# Designing a minibinder against HypA

A tyrosine on an amino-terminal helix of the bacterial hydrogenase maturation factor HypA sits against the first helix of an 82-residue minibinder. Elsewhere in the site, the two proteins pair strands through backbone hydrogen bonds. All structures and binding outcomes here come from computation, and none has been measured.

Target sequence: MKHAKVYFLQRYFKHPPGNVRMHELPVMKSILDIVLKQAAIHNVRSVRAVQLEVGLLSDLEAQWMQRYFDYLSRGTLAQEAELKIQWNPIVFRCQECGKSFEAERKMLPDVACPACGRKHLSLVSGREYRIRNLEVE

Starting binder: MRFTLEMDYPISPVKAIRNFMAEMVSDFLRMVREDPELSEEDIRELFEKMLPALKGYAETIKELEKAGYPDDDTLVEVRVRR

The two are predicted to dock like this:
Amino acid sequence: MKHAKVYFLQRYFKHPPGNVRMHELPVMKSILDIVLKQAAIHNVRSVRAVQLEVGLLSDLEAQWMQRYFDYLSRGTLAQEAELKIQWNPIVFRCQECGKSFEAERKMLPDVACPACGRKHLSLVSGREYRIRNLEVE
Amino acid sequence: MRFTLEMDYPISPVKAIRNFMAEMVSDFLRMVREDPELSEEDIRELFEKMLPALKGYAETIKELEKAGYPDDDTLVEVRVRR
């Protein structure tokens, strides 16, 4: 089959076996584009590592993110750069009593304030996607 | 010389998905227009994969917007640290 068809399928439809997780690939592409733009602005020769802050609600996995980044970065200044991921906990604030507390992802449909039992909660952390630094040369 | 670019660069997943969709469509149209080796069946196969993906991305964007994610990135600061 022709290179153009293979390129298109690999670029847009390469996913792990089973369920298709299409929205994570765009985020990794965006991260790479930002990394390369910053590398160009600062006249960087190569990017060795990218430090990311990622919320646990993102439903991302480090090995997945690294695999996508490795594929997308091939032939660029960021080729073989290591992703260093800081995972932020899921933290809610109770709107009734004001207490903040951590929650586990598996409990989310039924999470309630541990102090007062109410479910009027706002999210304080757990949905972050941030680039924190680039280690470069 | 090795050094660190420190930053606080939040990423918009909405913008990321929107840009990815635009790139996918652009690449598809360029292949249809410029690649003489693509058959009509190749084009149909690619379109049939692309259309459901675009619909899924559009649904994801709506969910993210409902959750309050912004539709653009915001660079706050970049510092060089040696």

Each variant is built on the best design so far, the incumbent, and compared with it. Changes are always in the binder, and the partners they touch are always in the target.

## I11->L/E23->S/E37->W

Binder I11, on the pairing strand, contacts target I31, I34, Y129 and I131. Helical E23 forms salt bridges with target R11 and K29, and loop residue E37 grazes K2. With leucine, serine and tryptophan in their places, the variant scores level with the start, which stays the incumbent. Leucine keeps all but I34, serine gives up the bridges but rests on target Y12, and tryptophan finds no lasting partner. The bridges appear dispensable.

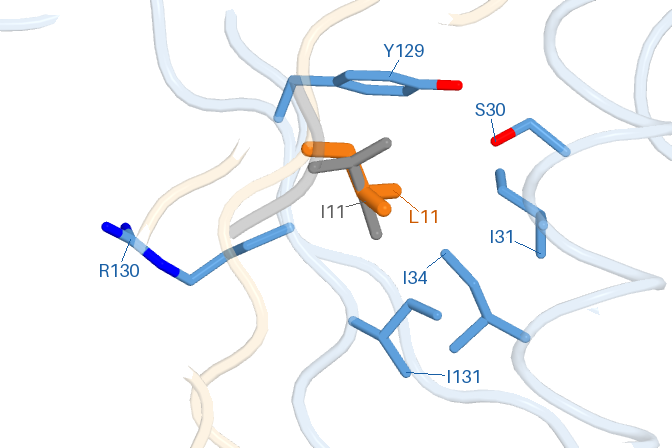
I11->L among target I31, I34, Y129 and I131, with the old side chain gray, the new one orange and target residues blue. The close-ups each come from a single predicted structure, whose polar contacts are dashed; some don't hold up in repeat predictions, and the text doesn't count them.

## Y9->Q/K49->L

On the strand, binder Y9 lies against target I34, while K49 in the second helix touches L9 and F13. This variant is predicted to bind more tightly and becomes the incumbent. Glutamine adds side-chain contact with target I131, and leucine retains F13. An uncharged side chain may suit that aromatic ring better, though either change could be responsible.

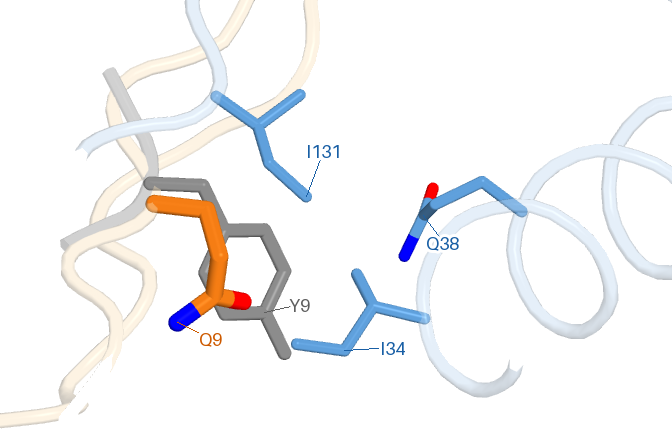
Y9->Q beside target I34, Q38 and I131.

## P10->R/K15->Q

Binder P10 rests on target R130, and K15 in the first helix has no stable partner. Predicted binding is essentially unchanged, so neither change is kept. Arginine still lies along R130, where contact may offset repulsion between like charges, and glutamine stays clear of the target.

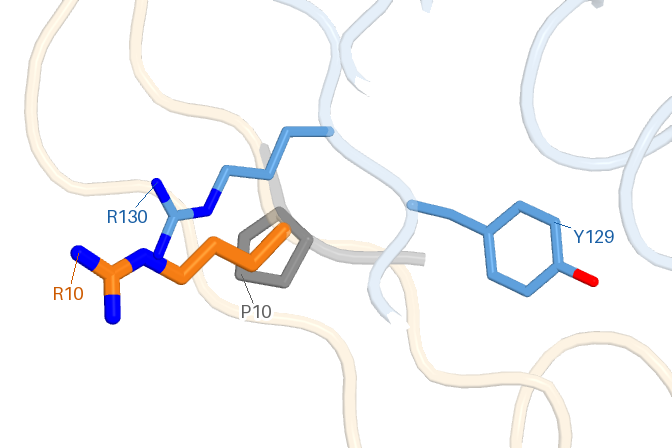
P10->R next to target Y129 and R130.

## M7->E/Q9->W

Binder M7 sits against target I131, R132 and L134, with Q9 nearby on I34 and I131. The variant scores below the incumbent. Tryptophan reaches further, to target Q38 and L134, but glutamate keeps only its backbone bond to R132. Replacing methionine with a charge beside nonpolar residues plausibly costs more than the larger ring returns.

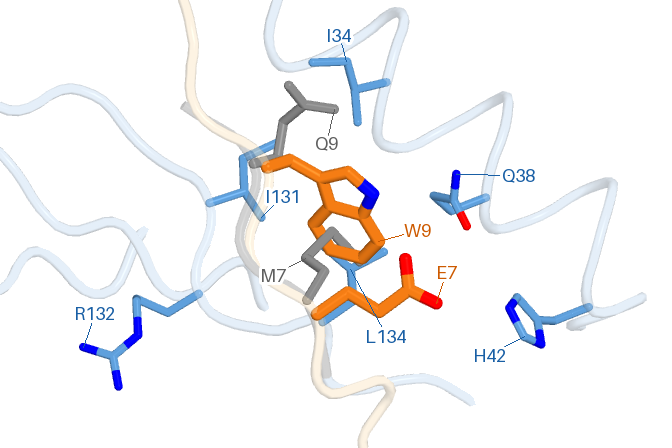
M7->E/Q9->W near target I34, Q38, I131, R132 and L134.

## P10->R/E65->R/A67->E

Binder P10 touches target R130. In the second helix, E65 has no steady partner and A67 makes a backbone hydrogen bond to target R127. Tighter binding is predicted, and all three changes pass into the new incumbent. Glutamate forms a salt bridge with R127, and binder Y69 gains a bond to that residue's backbone. This pairing is the likeliest explanation, since R10 brought no gain earlier and R65 makes no lasting contact, but it is not tested alone.

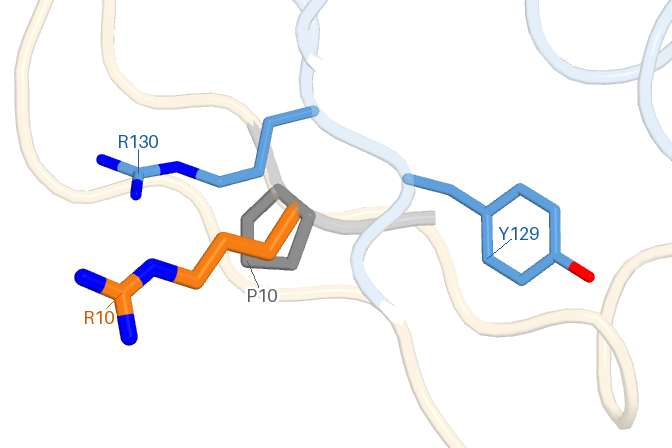
P10->R with target Y129 and R130.

## F3->I/E23->I

Binder F3, at the start of the strand, covers target V44 and V136, while E23 bonds to Y12 and K29. The double isoleucine variant is predicted to bind more weakly. Binder I3 no longer reaches V44, and I23 only brushes Y12. Serine was tolerated at 23, which points toward the missing ring, although the lost bond to Y12 may also count.

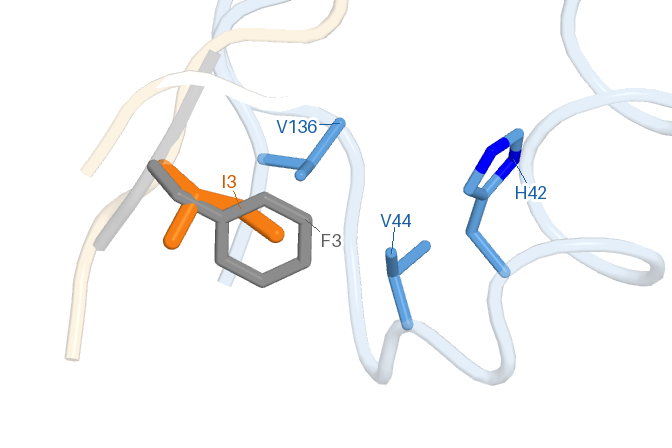
F3->I near target H42, V44 and V136.

## F20->E/V78->R

In the first helix, binder F20 lies across target Y12, L25 and P26. V78, on the second strand, skims Q38 and H42. The result scores below the incumbent. Glutamate gains a salt bridge to target R11 but loses L25, and arginine settles on nothing. The bridge is probably a poor substitute for covering nonpolar surface.

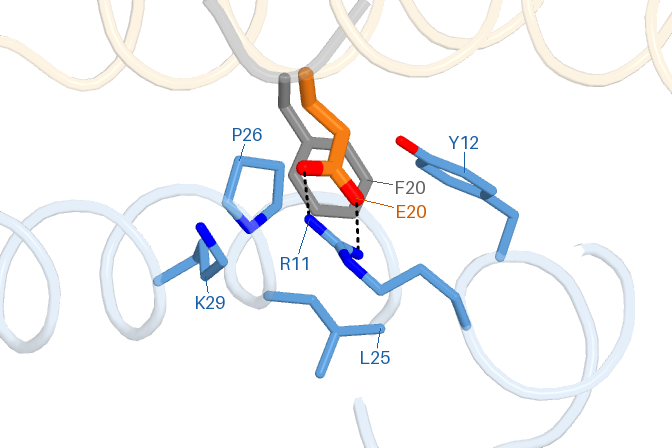
F20->E among target R11, Y12, L25, P26 and K29.

## L46->V/Y69->Q

Binder L46 in the second helix meets target K5, F8 and L9, and loop residue Y69 lies on R127 and Y129. The score hardly moves, and the incumbent stays. Valine loses L9, while glutamine keeps only the bond to the R127 backbone. Neither larger side chain seems essential.

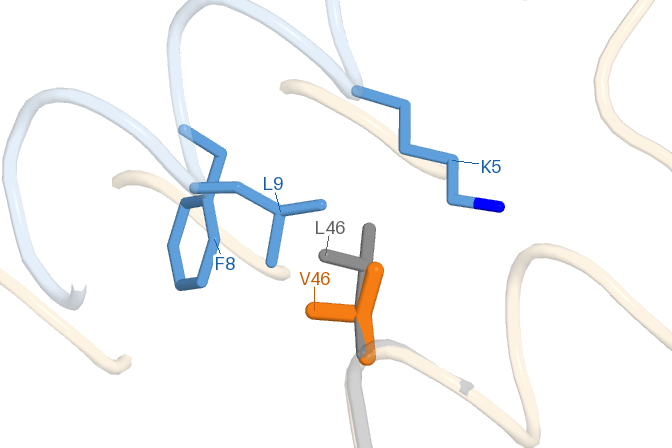
L46->V facing target K5, F8 and L9.

## E6->R/A16->V

Strand residue E6 grazes target R132 and N133, and binder A16 in the first helix sits on P26 and V27. Predicted binding is far weaker. Both new residues keep the same partners, but binder I17 loses target H23 and P26, and F20 loses L25. Valine may wedge the helix out of position, and arginine adds positive charge near target R132.

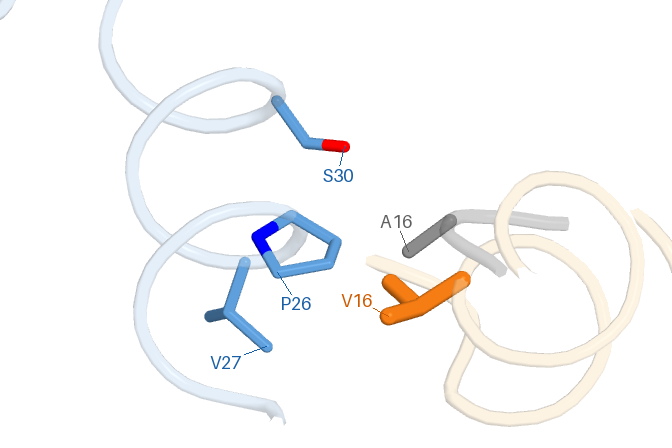
A16->V against target P26, V27 and S30.

## R10->I/I11->H

Binder R10 lies along target R130, and I11 nestles among I31, I34, Y129 and I131. This pair scores far below the incumbent. Isoleucine keeps R130, but histidine loses I31, and the salt bridge from binder D8 to R130 disappears. A polar ring in this hydrophobic cluster is the likelier problem, given that position 10 accepts both proline and arginine.

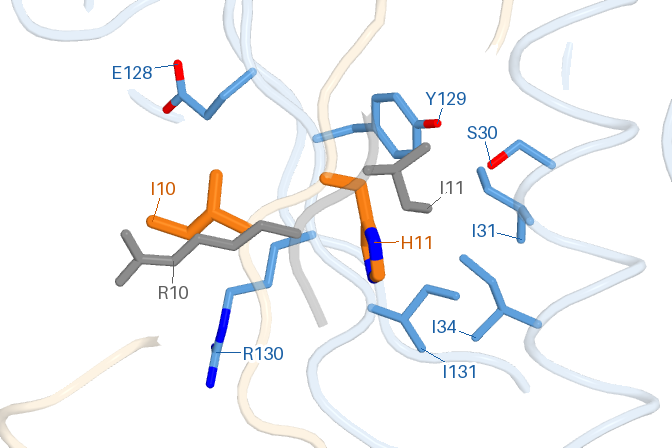
R10->I/I11->H near target I31, I34, Y129, R130 and I131.

## L5->F/E6->R

On the strand, binder L5 contacts target Q38, H42 and L134, while E6 is only lightly engaged with R132 and N133. The variant is predicted to bind more weakly. Phenylalanine trades Q38 for V44 and V136, arginine remains marginal, and binder M7 loses some contact with R132. Ring bulk may disturb the strand, though E6->R is shared with an earlier loss and could contribute.

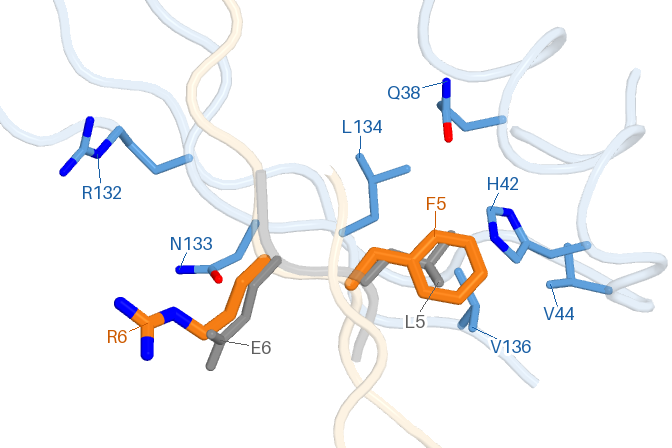
L5->F/E6->R beside target H42, V44, R132, N133, L134 and V136.

## F3->S/L5->M

Binder F3 spans target V44 and V136, next to L5 on Q38, H42 and L134. Again the score falls below the incumbent's. Methionine keeps leucine's partners and adds V136, whereas serine retains just the backbone pairing. As with isoleucine at 3, uncovering V44 is a likely cost.

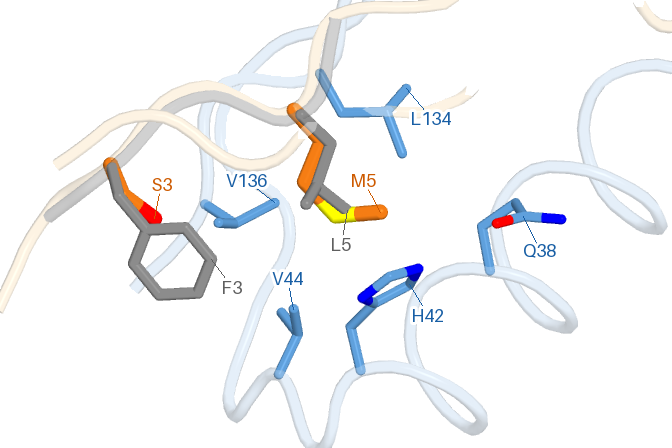
F3->S/L5->M near target Q38, H42, V44, L134 and V136.

## Q9->Y/L49->Y

Binder Q9 touches target I34 and I131, and L49 touches F13. Two tyrosines leave predicted binding about the same and are not carried forward. Binder Y9 gives up side-chain contact with I131, while Y49 adds target L9. Glutamine is apparently not required, at least with tyrosine at 49.

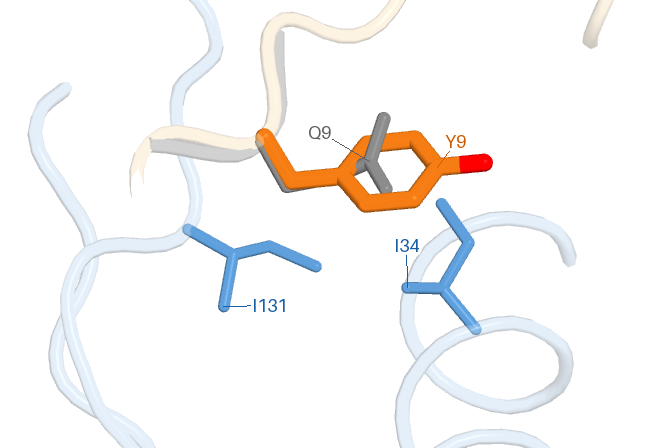
Q9->Y next to target I34 and I131.

## M7->I/F28->Y

Binder M7 lies on target I131, R132 and L134, and F28 in the first helix meets F8. Weaker binding is predicted. Isoleucine picks up Q38 but loses part of the contact with R132, and tyrosine stays on F8. The branched side chain may fit less well than flexible methionine, though the added hydroxyl cannot be excluded.

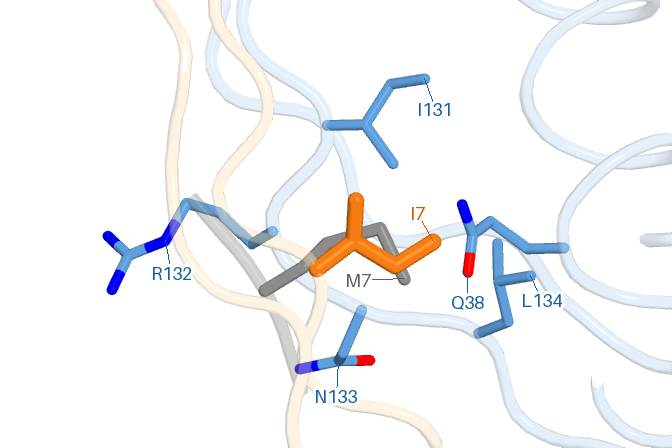
M7->I among target Q38, I131, R132 and L134.

## R10->E/A16->P/Y57->G

Binder R10 rests on target R130, A16 on P26 and V27, and Y57 of the second helix on M22 and P26. The variant scores far below the incumbent. Glutamate hardly engages R130 despite its opposite charge, proline adds S30, and glycine loses both partners. Proline and glycine can each destabilize a helix, so several causes are plausible.

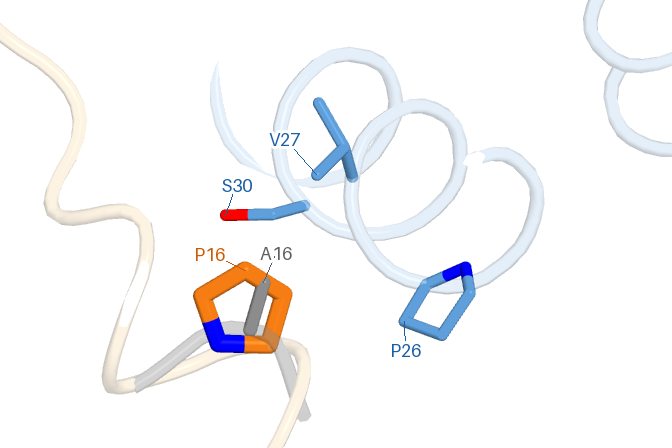
A16->P against target P26, V27 and S30.

## R2->S/L5->I/L46->H

Near the chain's start, binder R2 bridges to target E137 but lies close to positively charged R48. L5 contacts target Q38, H42 and L134, and L46 contacts K5, F8 and L9. No clear difference is predicted, and the incumbent stands. Serine sheds both attraction and repulsion, isoleucine swaps Q38 for V136, and histidine keeps leucine's partners. These exchanges may roughly balance.

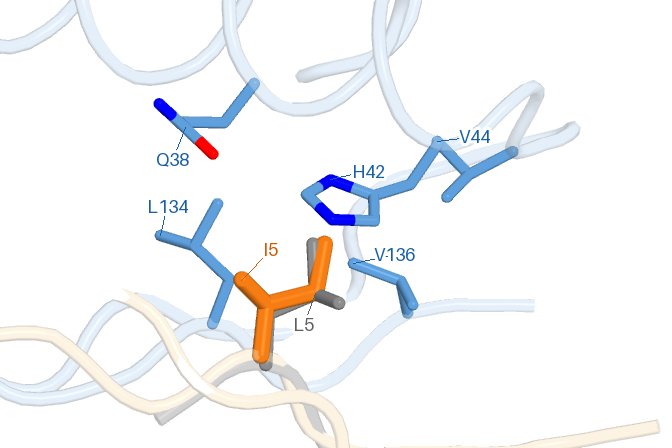
L5->I near target Q38, H42, V44, L134 and V136.

## L5->K/A16->G/F28->I

Binder L5 sits on target Q38, H42 and L134, A16 on P26 and V27, and F28 on F8. This combination is predicted to bind far more weakly. Lysine hydrogen-bonds to H42 but loses side-chain contact with L134, glycine loses V27, and isoleucine keeps F8. A charge on the strand's nonpolar face and a gap under the helix could both contribute.

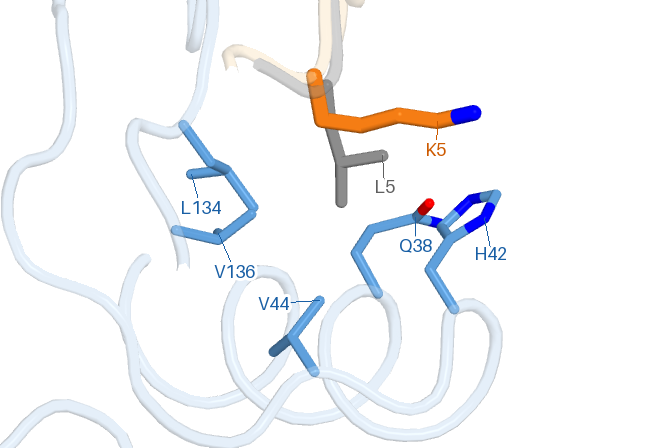
L5->K beside target Q38, H42, V44, L134 and V136.

## The resulting design

The best design carries Y9->Q/P10->R/K49->L/E65->R/A67->E and scores far above the start, with a confidently predicted interface.

Final binder: MRFTLEMDQRISPVKAIRNFMAEMVSDFLRMVREDPELSEEDIRELFELMLPALKGYAETIKELRKEGYPDDDTLVEVRVRR

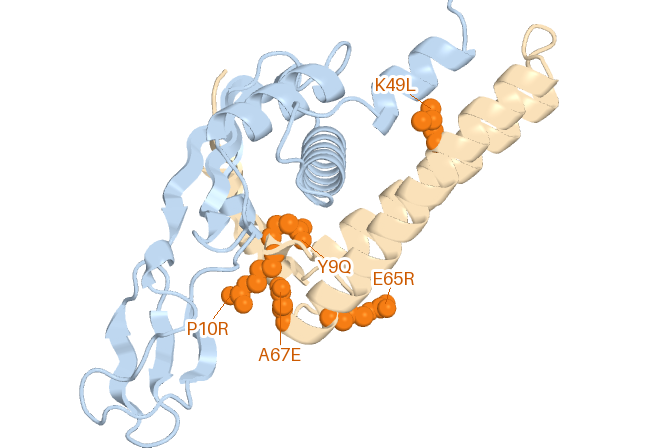
The whole final complex, with the target pale blue, the binder pale orange and side chains that differ from the start as orange spheres.

## What HypA wants from a binder

The predictions favor a strand paired with target Y129 through V136 and presenting nonpolar side chains: phenylalanine at binder position 3, methionine at 7, and leucine or isoleucine at 5 and 11. Along the target's helices, they favor alanine at binder 16 against P26 and V27, and phenylalanine at 20 over Y12, L25 and P26. Leucine or tyrosine at 49 suits target F13, and glutamate at 67 complements R127. Binder positions 2, 46 and 69 look more permissive.

Designs fare worse with charged or polar residues at 3, 5, 7, 11 or 20, with arginine at 6, and with valine, proline or glycine at 16. Because changes are always tested in groups, each of these preferences is an inference.